Fitting a minibinder to an acidic S1 domain protein

A leucine sits between a glutamate and a histidine on a loop of an S1 motif domain-containing protein from Paenibacillus, an oily spot on a largely acidic surface. That protein is the target of a 74-residue helical minibinder. All structures and binding effects described here are predicted by a model, and none is an experimental observation.

Target sequence: MEYYRLRFEESDENYYFEIDDDRNVLRQVIEDEEHWVVSSRPDEELHFCLYEQDFDQSMDGADGEDISREQFEQVWAQAMQPYRKGWERVKSHYKPGDKVTGVVEVSYPQGIILSLPNDAFGIVADDECAQFVPVEHRYPGHMLKTVVTGFDEVNDWVKLSCRPG

Starting binder: SKYEGMSPEEKLKHYKLKLMRRMMAMLHISKKQLKSIVEAAKEDEEKAREMLSEYAKKSGAFEAIFEAILKIAQ

Backbone model:
């Protein structure tokens, strides 16, 4: 796992990335004076937005540096702070075994992100869900019937399975 | 706040600049590459979608990114 920071002086922004060994960006934060964007939540302008390619450190107009995991976790915790109370409420509403229907929002390296009732978001593994649901029923906007299997405390996502019953 | 002294026109320009920077970072493209997609979008949206698809390899949010390009192109 590698952690990287890009600084864009013209827009006064910092971008923070968590990068796996396959160069997938798993988590991202955009730090802006007025508005922070965290990859685990939808943004009003760009929706669920995450770095689109295998990570490449060379970017025009940016100053880049390696950062520690601890530095990234501090930034991540700050970006997630506004959602902390909502997450406790979400965990009180869902438990393993609960059946829930979600709407497909986006595909991330972690899996398919769904929007759920009660202002919650869920995650289902692509390869697991493909065993039970044809691809034409997993596009953004489609509804998926799922079962709660647990919680992702890093991203504040409800873990879900497409396995029937 | 640095925005309180700006005219509506200055605020719009600042907004477009910020949106361009975010798109360049997310798509891992140069300013020149992004401008080429934006210019294509002014003439032929289908061509601009083809150009964008080369860089938006993981996106379930492709439509949101394309709408942002259209906002910049206006």
């Amino acid at each position: 796992m590698e952690y990287y920071r890009l600084r864009f002086e013209e827009s006064d922004e910092n971008y923070y990335f968590e990068i796996d060994d396959d160069r997938n960006v798993l988590r991202q934060v955009i730090e802006d004076e007025e508005h922070w964007v965290v990859s685990s939540r939808p943004d009003e302008e760009l929706h669920f937005c995450l770095y689109e390619q295998d990570f490449d450190q060379s970017m025009d107009g940016a100053d880049g540096e390696d950062i520690s995991r601890e530095q990234f976790e501090q930034v991540w915790a700050q970006a997630m702070q506004p959602y902390r109370k909502g997450w406790e409420r979400v965990k009180s509403h869902y438990k393993p075994g609960d059946k829930v229907t979600g709407v497909v929002e986006v595909s991330y390296p972690q899996g398919i992100i769904l929007s759920l009732p009660n202002d919650a978001f869920g995650i289902v593994a692509d390869d697991e869900c493909a065993q039970f649901v044809p691809v034409e029923h997993r596009y953004p906007g489609h509804m998926l019937k799922t079962v709660v299997t647990g919680f992702d405390e890093v991203n504040d996502w409800v873990k879900l399975s497409c396995r029937p019953g | 706040s640095k925005y309180e002294g700006m005219s509506p026109e200055e605020k719009l320009k600042h907004y477009k600049l910020k949106l361009m920077r975010r798109m360049m970072a997310m798509l891992h493209i140069s300013k020149k590459q992004l401008k080429s997609i934006v210019e294509a979008a002014k003439e032929d949206e289908e061509k601009a979608r083809e150009m964008l698809s080369e860089y938006a390899k993981k996106s379930g949010a492709f439509e949101a990114i394309f709408e942002a390009i259209l906002k910049i192109a206006q």

The leucine is target Leu46, and its loop also carries Glu45, His47 and Glu52. Nearby strands supply Phe8, Glu13 and Tyr15. The binder lays its first helix across this site, with support from a later loop and its fourth helix. Each mutant is made from and compared with the working design, the best so far.

What happens with leucine in place of binder Arg21 and alanine in place of Lys31? The pair is expected to reduce affinity. Arg21, on the first helix, lies against target Phe8 and forms a salt bridge with Glu10, which Lys31 on the second helix only grazes. The mutant cannot be placed reliably, but losing a polar partner for Glu10 may matter.

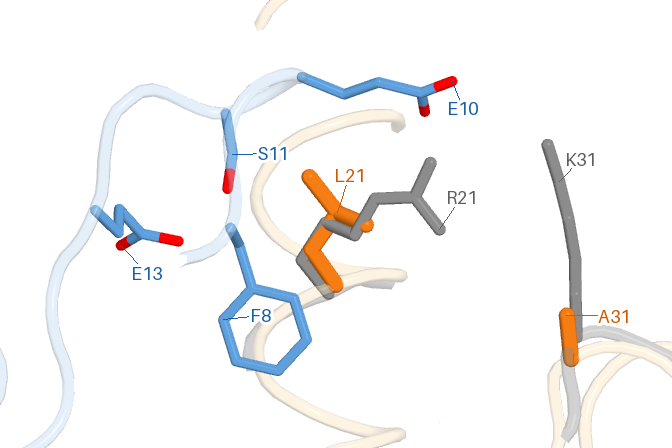
Leucine and alanine in place of binder Arg21 and Lys31, overlaid on the earlier pose, with old side chains gray, new ones orange and target Phe8, Glu10, Ser11 and Glu13 blue. Here and below, any dashes link polar atoms that lie close in one sampled model; the description keeps to bonds found in a majority of the models.

How about glutamate in place of binder Lys2 and valine in place of Met26? Reduced affinity is expected. Lys2, in the opening loop, pairs with target Asp12, while Met26 on the first helix rests against target Leu46 and Cys49. The new pose is uncertain; glutamate may repel Asp12, and valine may lack methionine's reach.

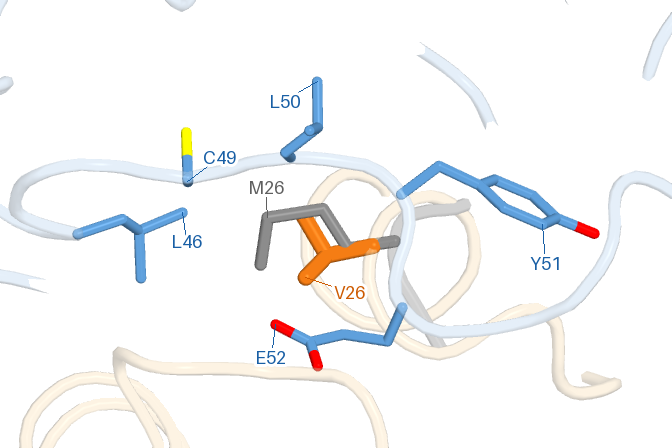
Valine in place of binder Met26, overlaid on the earlier pose near target Leu46, Cys49 and Glu52.

What if the first helix takes lysine in place of Tyr15 and asparagine in place of Lys18? Predicted affinity stays about the same, and the working design stands. Position 15 loses its hydrogen bond to target Glu45, and position 18 its salt bridge to target Asp32. Binder Lys2 picks up Asp32, which may compensate.

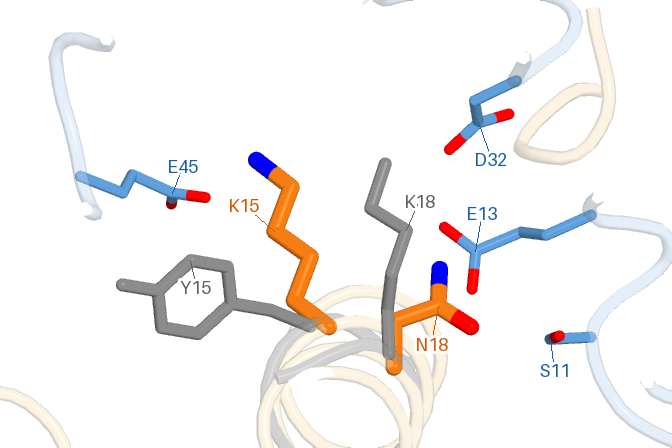
Lysine and asparagine in place of binder Tyr15 and Lys18, with target Glu13, Asp32 and Glu45.

What do histidine in place of binder Lys2 and valine in place of Ala64 do? They are expected to reduce affinity, and no dependable pose emerges. Mostly neutral histidine is probably a poorer partner for target Asp12. Ala64, on the fourth helix, sits against target Leu46, where a branched side chain may not fit.

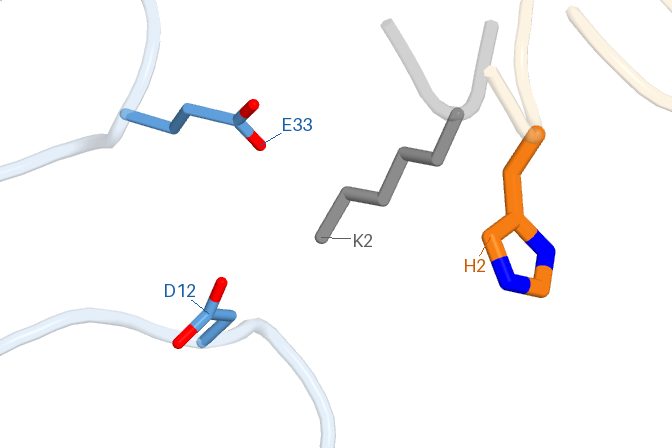
Histidine in place of binder Lys2, overlaid on the earlier pose near target Asp12 and Glu33.

How does the binder fare with lysine in place of Met26 and serine in place of Ala61? This mutant is expected to enhance affinity greatly and becomes the working design. Lys26 trades methionine's oily contacts for a salt bridge with target Glu52 and a hydrogen bond to the Phe48 backbone. In the binder's loop, Ser61 hydrogen-bonds to target His47, which alanine only brushed, and neighboring Gly60 bonds to it too. Both substitutions plausibly satisfy polar groups on the target loop, though their contributions cannot be separated.

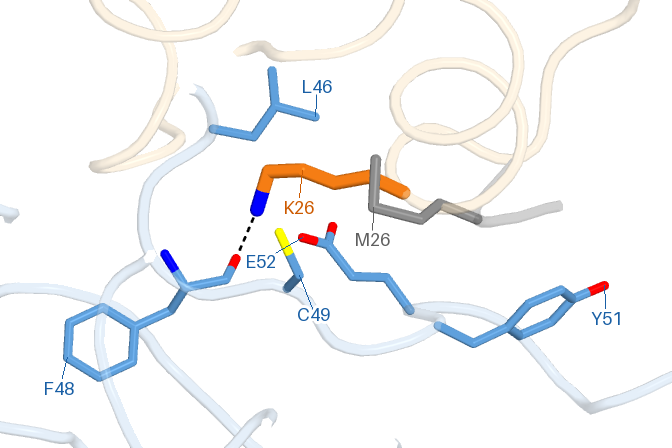
Lysine in place of binder Met26, with target Leu46, Phe48, Cys49 and Glu52.

What follows from arginine in place of binder Tyr15 and aspartate in place of Arg22? A large reduction in affinity is expected. Arg22, on the first helix, forms salt bridges with target Glu13 and Asp32, and binder Tyr15 bonds to target Glu45. The mutant has no trustworthy pose, but aspartate would probably be repelled where arginine was attracted.

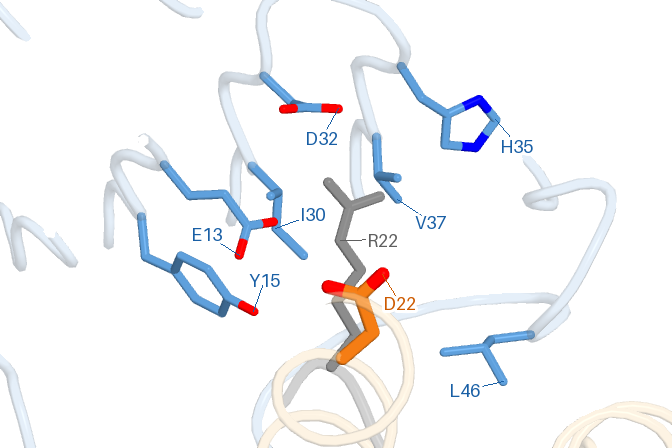
Aspartate in place of binder Arg22, overlaid on the earlier pose near target Glu13, Ile30 and Asp32.

And histidine in place of binder Arg22, with glutamine in place of Leu27? These are expected to reduce affinity sharply. The binder adopts a different pose, with His22 just reaching target Glu52 and arginine's salt bridges gone. Position 27 has no consistent contact before or after, so position 22 is the likelier cause.

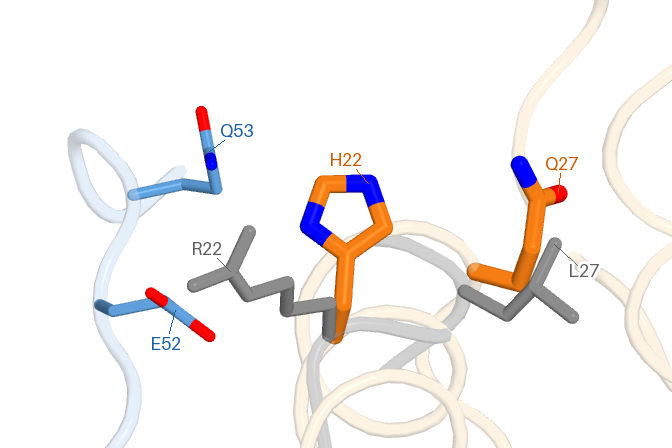
Histidine and glutamine in place of binder Arg22 and Leu27 near target Glu52 and Gln53, with the old binder overlaid on the new pose.

What about methionine in place of binder Arg21 and aspartate in place of Ser61? Affinity is expected to fall steeply. Met21 still touches target Phe8 but gives up the polar links to Glu10 and Ser11. Asp61 keeps the bond to target His47 while bringing negative charge close to Glu52. Either could account for the loss.

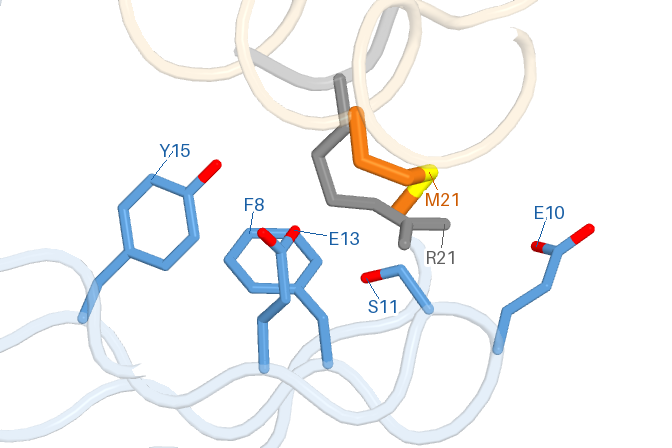
Methionine in place of binder Arg21, with target Phe8, Glu10 and Ser11.

How do methionine in place of binder Arg22 and leucine in place of Lys26 compare? They are expected to reduce affinity greatly. The pose is unresolved, but neither oily side chain can reproduce the old salt bridges to target Glu13, Asp32 and Glu52.

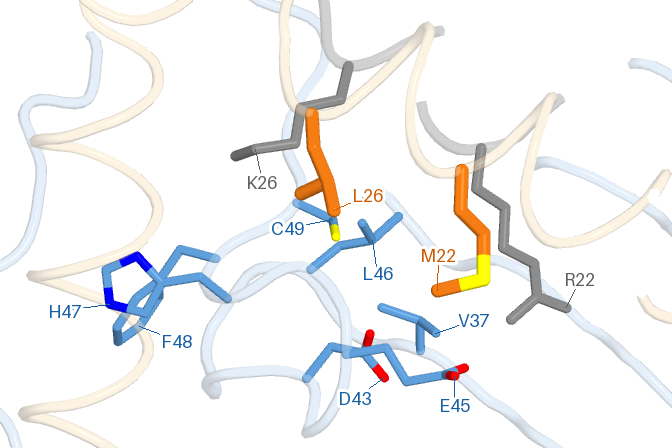
Methionine and leucine in place of binder Arg22 and Lys26, overlaid on the earlier pose near target Val37, Leu46 and Phe48.

What if the first helix carries arginine in place of Leu17 and tyrosine in place of Arg21? Enhanced affinity is expected, and both substitutions join the working design. Leu17 simply rested against target Glu10 and Ser11, whereas Arg17 hydrogen-bonds to the Glu10 backbone. Tyr21 lies against target Phe8 and replaces the salt bridge to Glu10 with a hydrogen bond. A ring with a polar tip seems to suit both neighbors, as leucine and methionine could not.

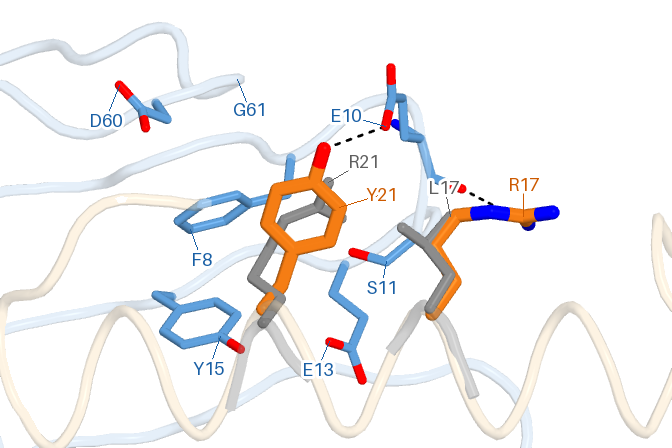
Arginine and tyrosine in place of binder Leu17 and Arg21, with target Phe8, Glu10 and Ser11.

What comes of isoleucine in place of binder Arg17 and methionine in place of Lys26? The combination is expected to reduce affinity considerably. Ile17 touches target Glu10 without the hydrogen bond. Met26 returns to target Leu46 and Cys49, dropping the Glu52 salt bridge and lysine's bond to Phe48. This supports the idea that position 26 benefits from a charged tip.

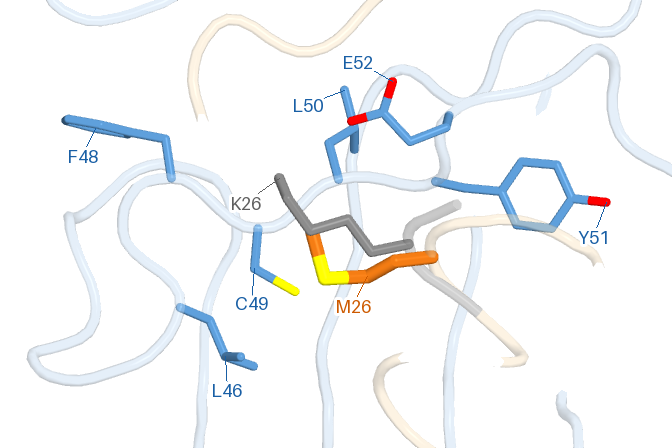
Methionine in place of binder Lys26, with target Leu46, Phe48, Cys49 and Glu52.

How about lysine in place of binder Leu19 and tyrosine in place of Lys26? Predicted affinity is much reduced, with no reliable pose. Leu19, on the first helix, lies against target Glu45 and Leu46, and a charge may sit poorly beside that leucine. Tyrosine is bulky and cannot form lysine's salt bridge with target Glu52.

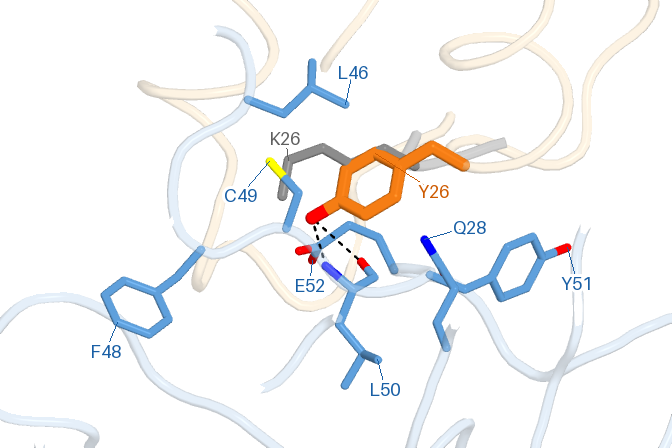
Tyrosine in place of binder Lys26, with target Leu46, Phe48 and Glu52.

What if the fourth helix takes glutamate in place of both Ala64 and Lys71? This is expected to reduce affinity severely. Ala64 meets target Leu46, and Lys71 pairs with target Glu45. The new contacts are uncertain, but the old pose would press one acid against an oily side chain and set the other beside a like charge.

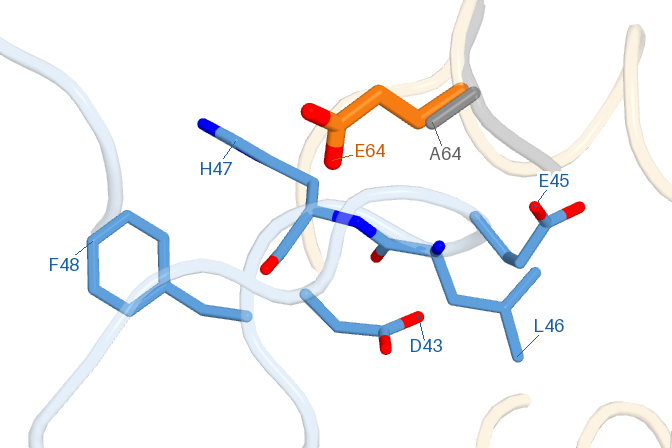
Glutamate in place of binder Ala64, overlaid on the earlier pose near target Glu45, Leu46 and His47.

Where do lysine in place of binder Arg17 and phenylalanine in place of Leu19 lead? A large reduction in affinity is predicted. Lys17 touches target Glu10 without bonding to its backbone, Phe19 keeps leucine's partners, and binder Gly60 loses its bond to target His47. These modest differences do not fully explain the size of the drop.

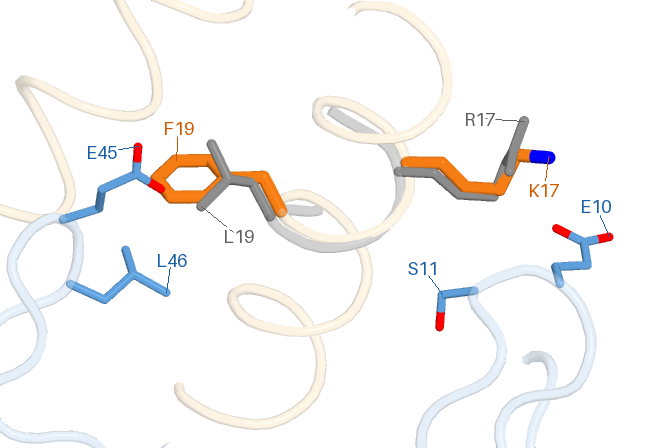
Lysine and phenylalanine in place of binder Arg17 and Leu19, with target Glu10, Ser11, Glu45 and Leu46.

What do isoleucine in place of Met23 and valine in place of Ala25 do on the first helix? Together they are expected to enhance affinity, and both are carried forward. Ile23 keeps methionine's contact with target Leu46. Where alanine met target Tyr15, Val25 also reaches Phe8 and Phe17, probably filling this aromatic patch more fully. Elsewhere, binder Ala64 gains contact with target His47.

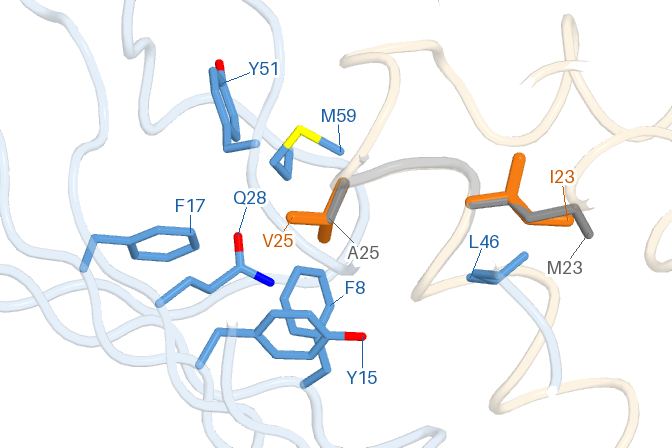
Isoleucine and valine in place of binder Met23 and Ala25, with target Phe8, Tyr15, Phe17 and Leu46.

What happens with tyrosine in place of binder Arg22 and arginine in place of Lys31? Affinity is expected to be greatly reduced. Arg31 preserves lysine's links to target Glu10 and Asp60. Tyr22 loses the salt bridge to target Glu13 and lies against Leu46 and Cys49. The pose shifts and binder Ile23 leaves Leu46, suggesting that the ring disrupts existing packing.

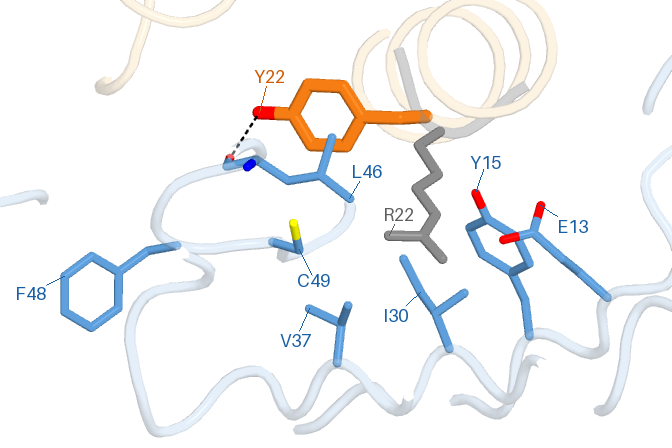
Tyrosine in place of binder Arg22, with target Glu13, Tyr15, Leu46 and Cys49.

And tyrosine in place of binder Arg17, with alanine in place of Ser61? The pair is expected to reduce affinity. Tyr17 rests against target Glu10 much as arginine now does, but Ala61 lacks the hydroxyl that bonded to target His47, which seems the likelier explanation.

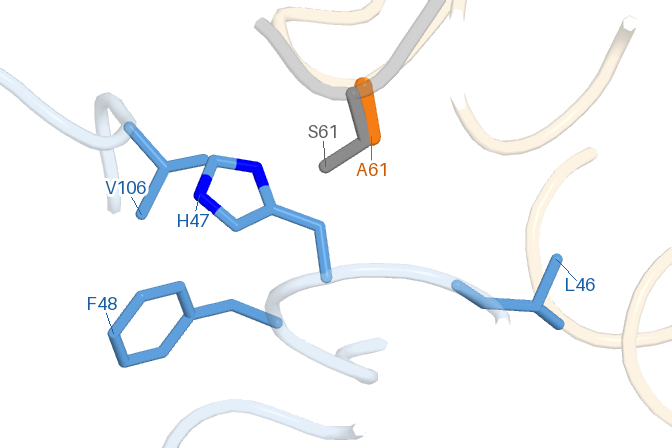
Alanine in place of binder Ser61, with target Leu46, His47, Phe48 and Val106.

The best design overall carries Arg17, Tyr21, Ile23, Val25, Lys26 and Ser61. Its interface is confidently modelled, and its predicted affinity is far above that of the starting binder.

Final binder: SKYEGMSPEEKLKHYKRKLMYRIMVKLHISKKQLKSIVEAAKEDEEKAREMLSEYAKKSGSFEAIFEAILKIAQ

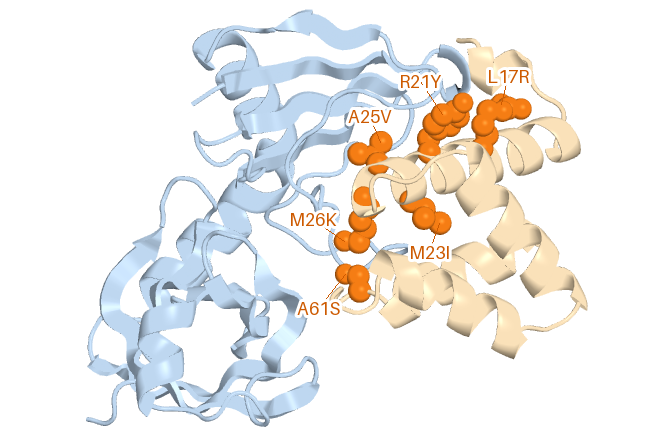
The final complex, with the target pale blue, the binder pale orange and side chains that differ from the start as orange spheres.

Because the substitutions come in pairs, preferences at single positions are inferences. The predictions favor long, positive side chains at binder positions 22 and 26: arginine toward target Glu13 and lysine toward target Glu52. They favor tyrosine at 21, between target Phe8 and Glu10, with arginine nearby at 17, and a small, neutral hydrogen-bonding residue at 61, facing target His47.

Around these polar contacts, the predictions favor modest oily side chains on the binder: valine at 25 for the aromatic patch, and Leu19, Ile23 and Ala64 around target Leu46. They disfavor acids facing this acidic surface, neutral replacements at 22 or 26, and extra bulk or charge at 19 and 64.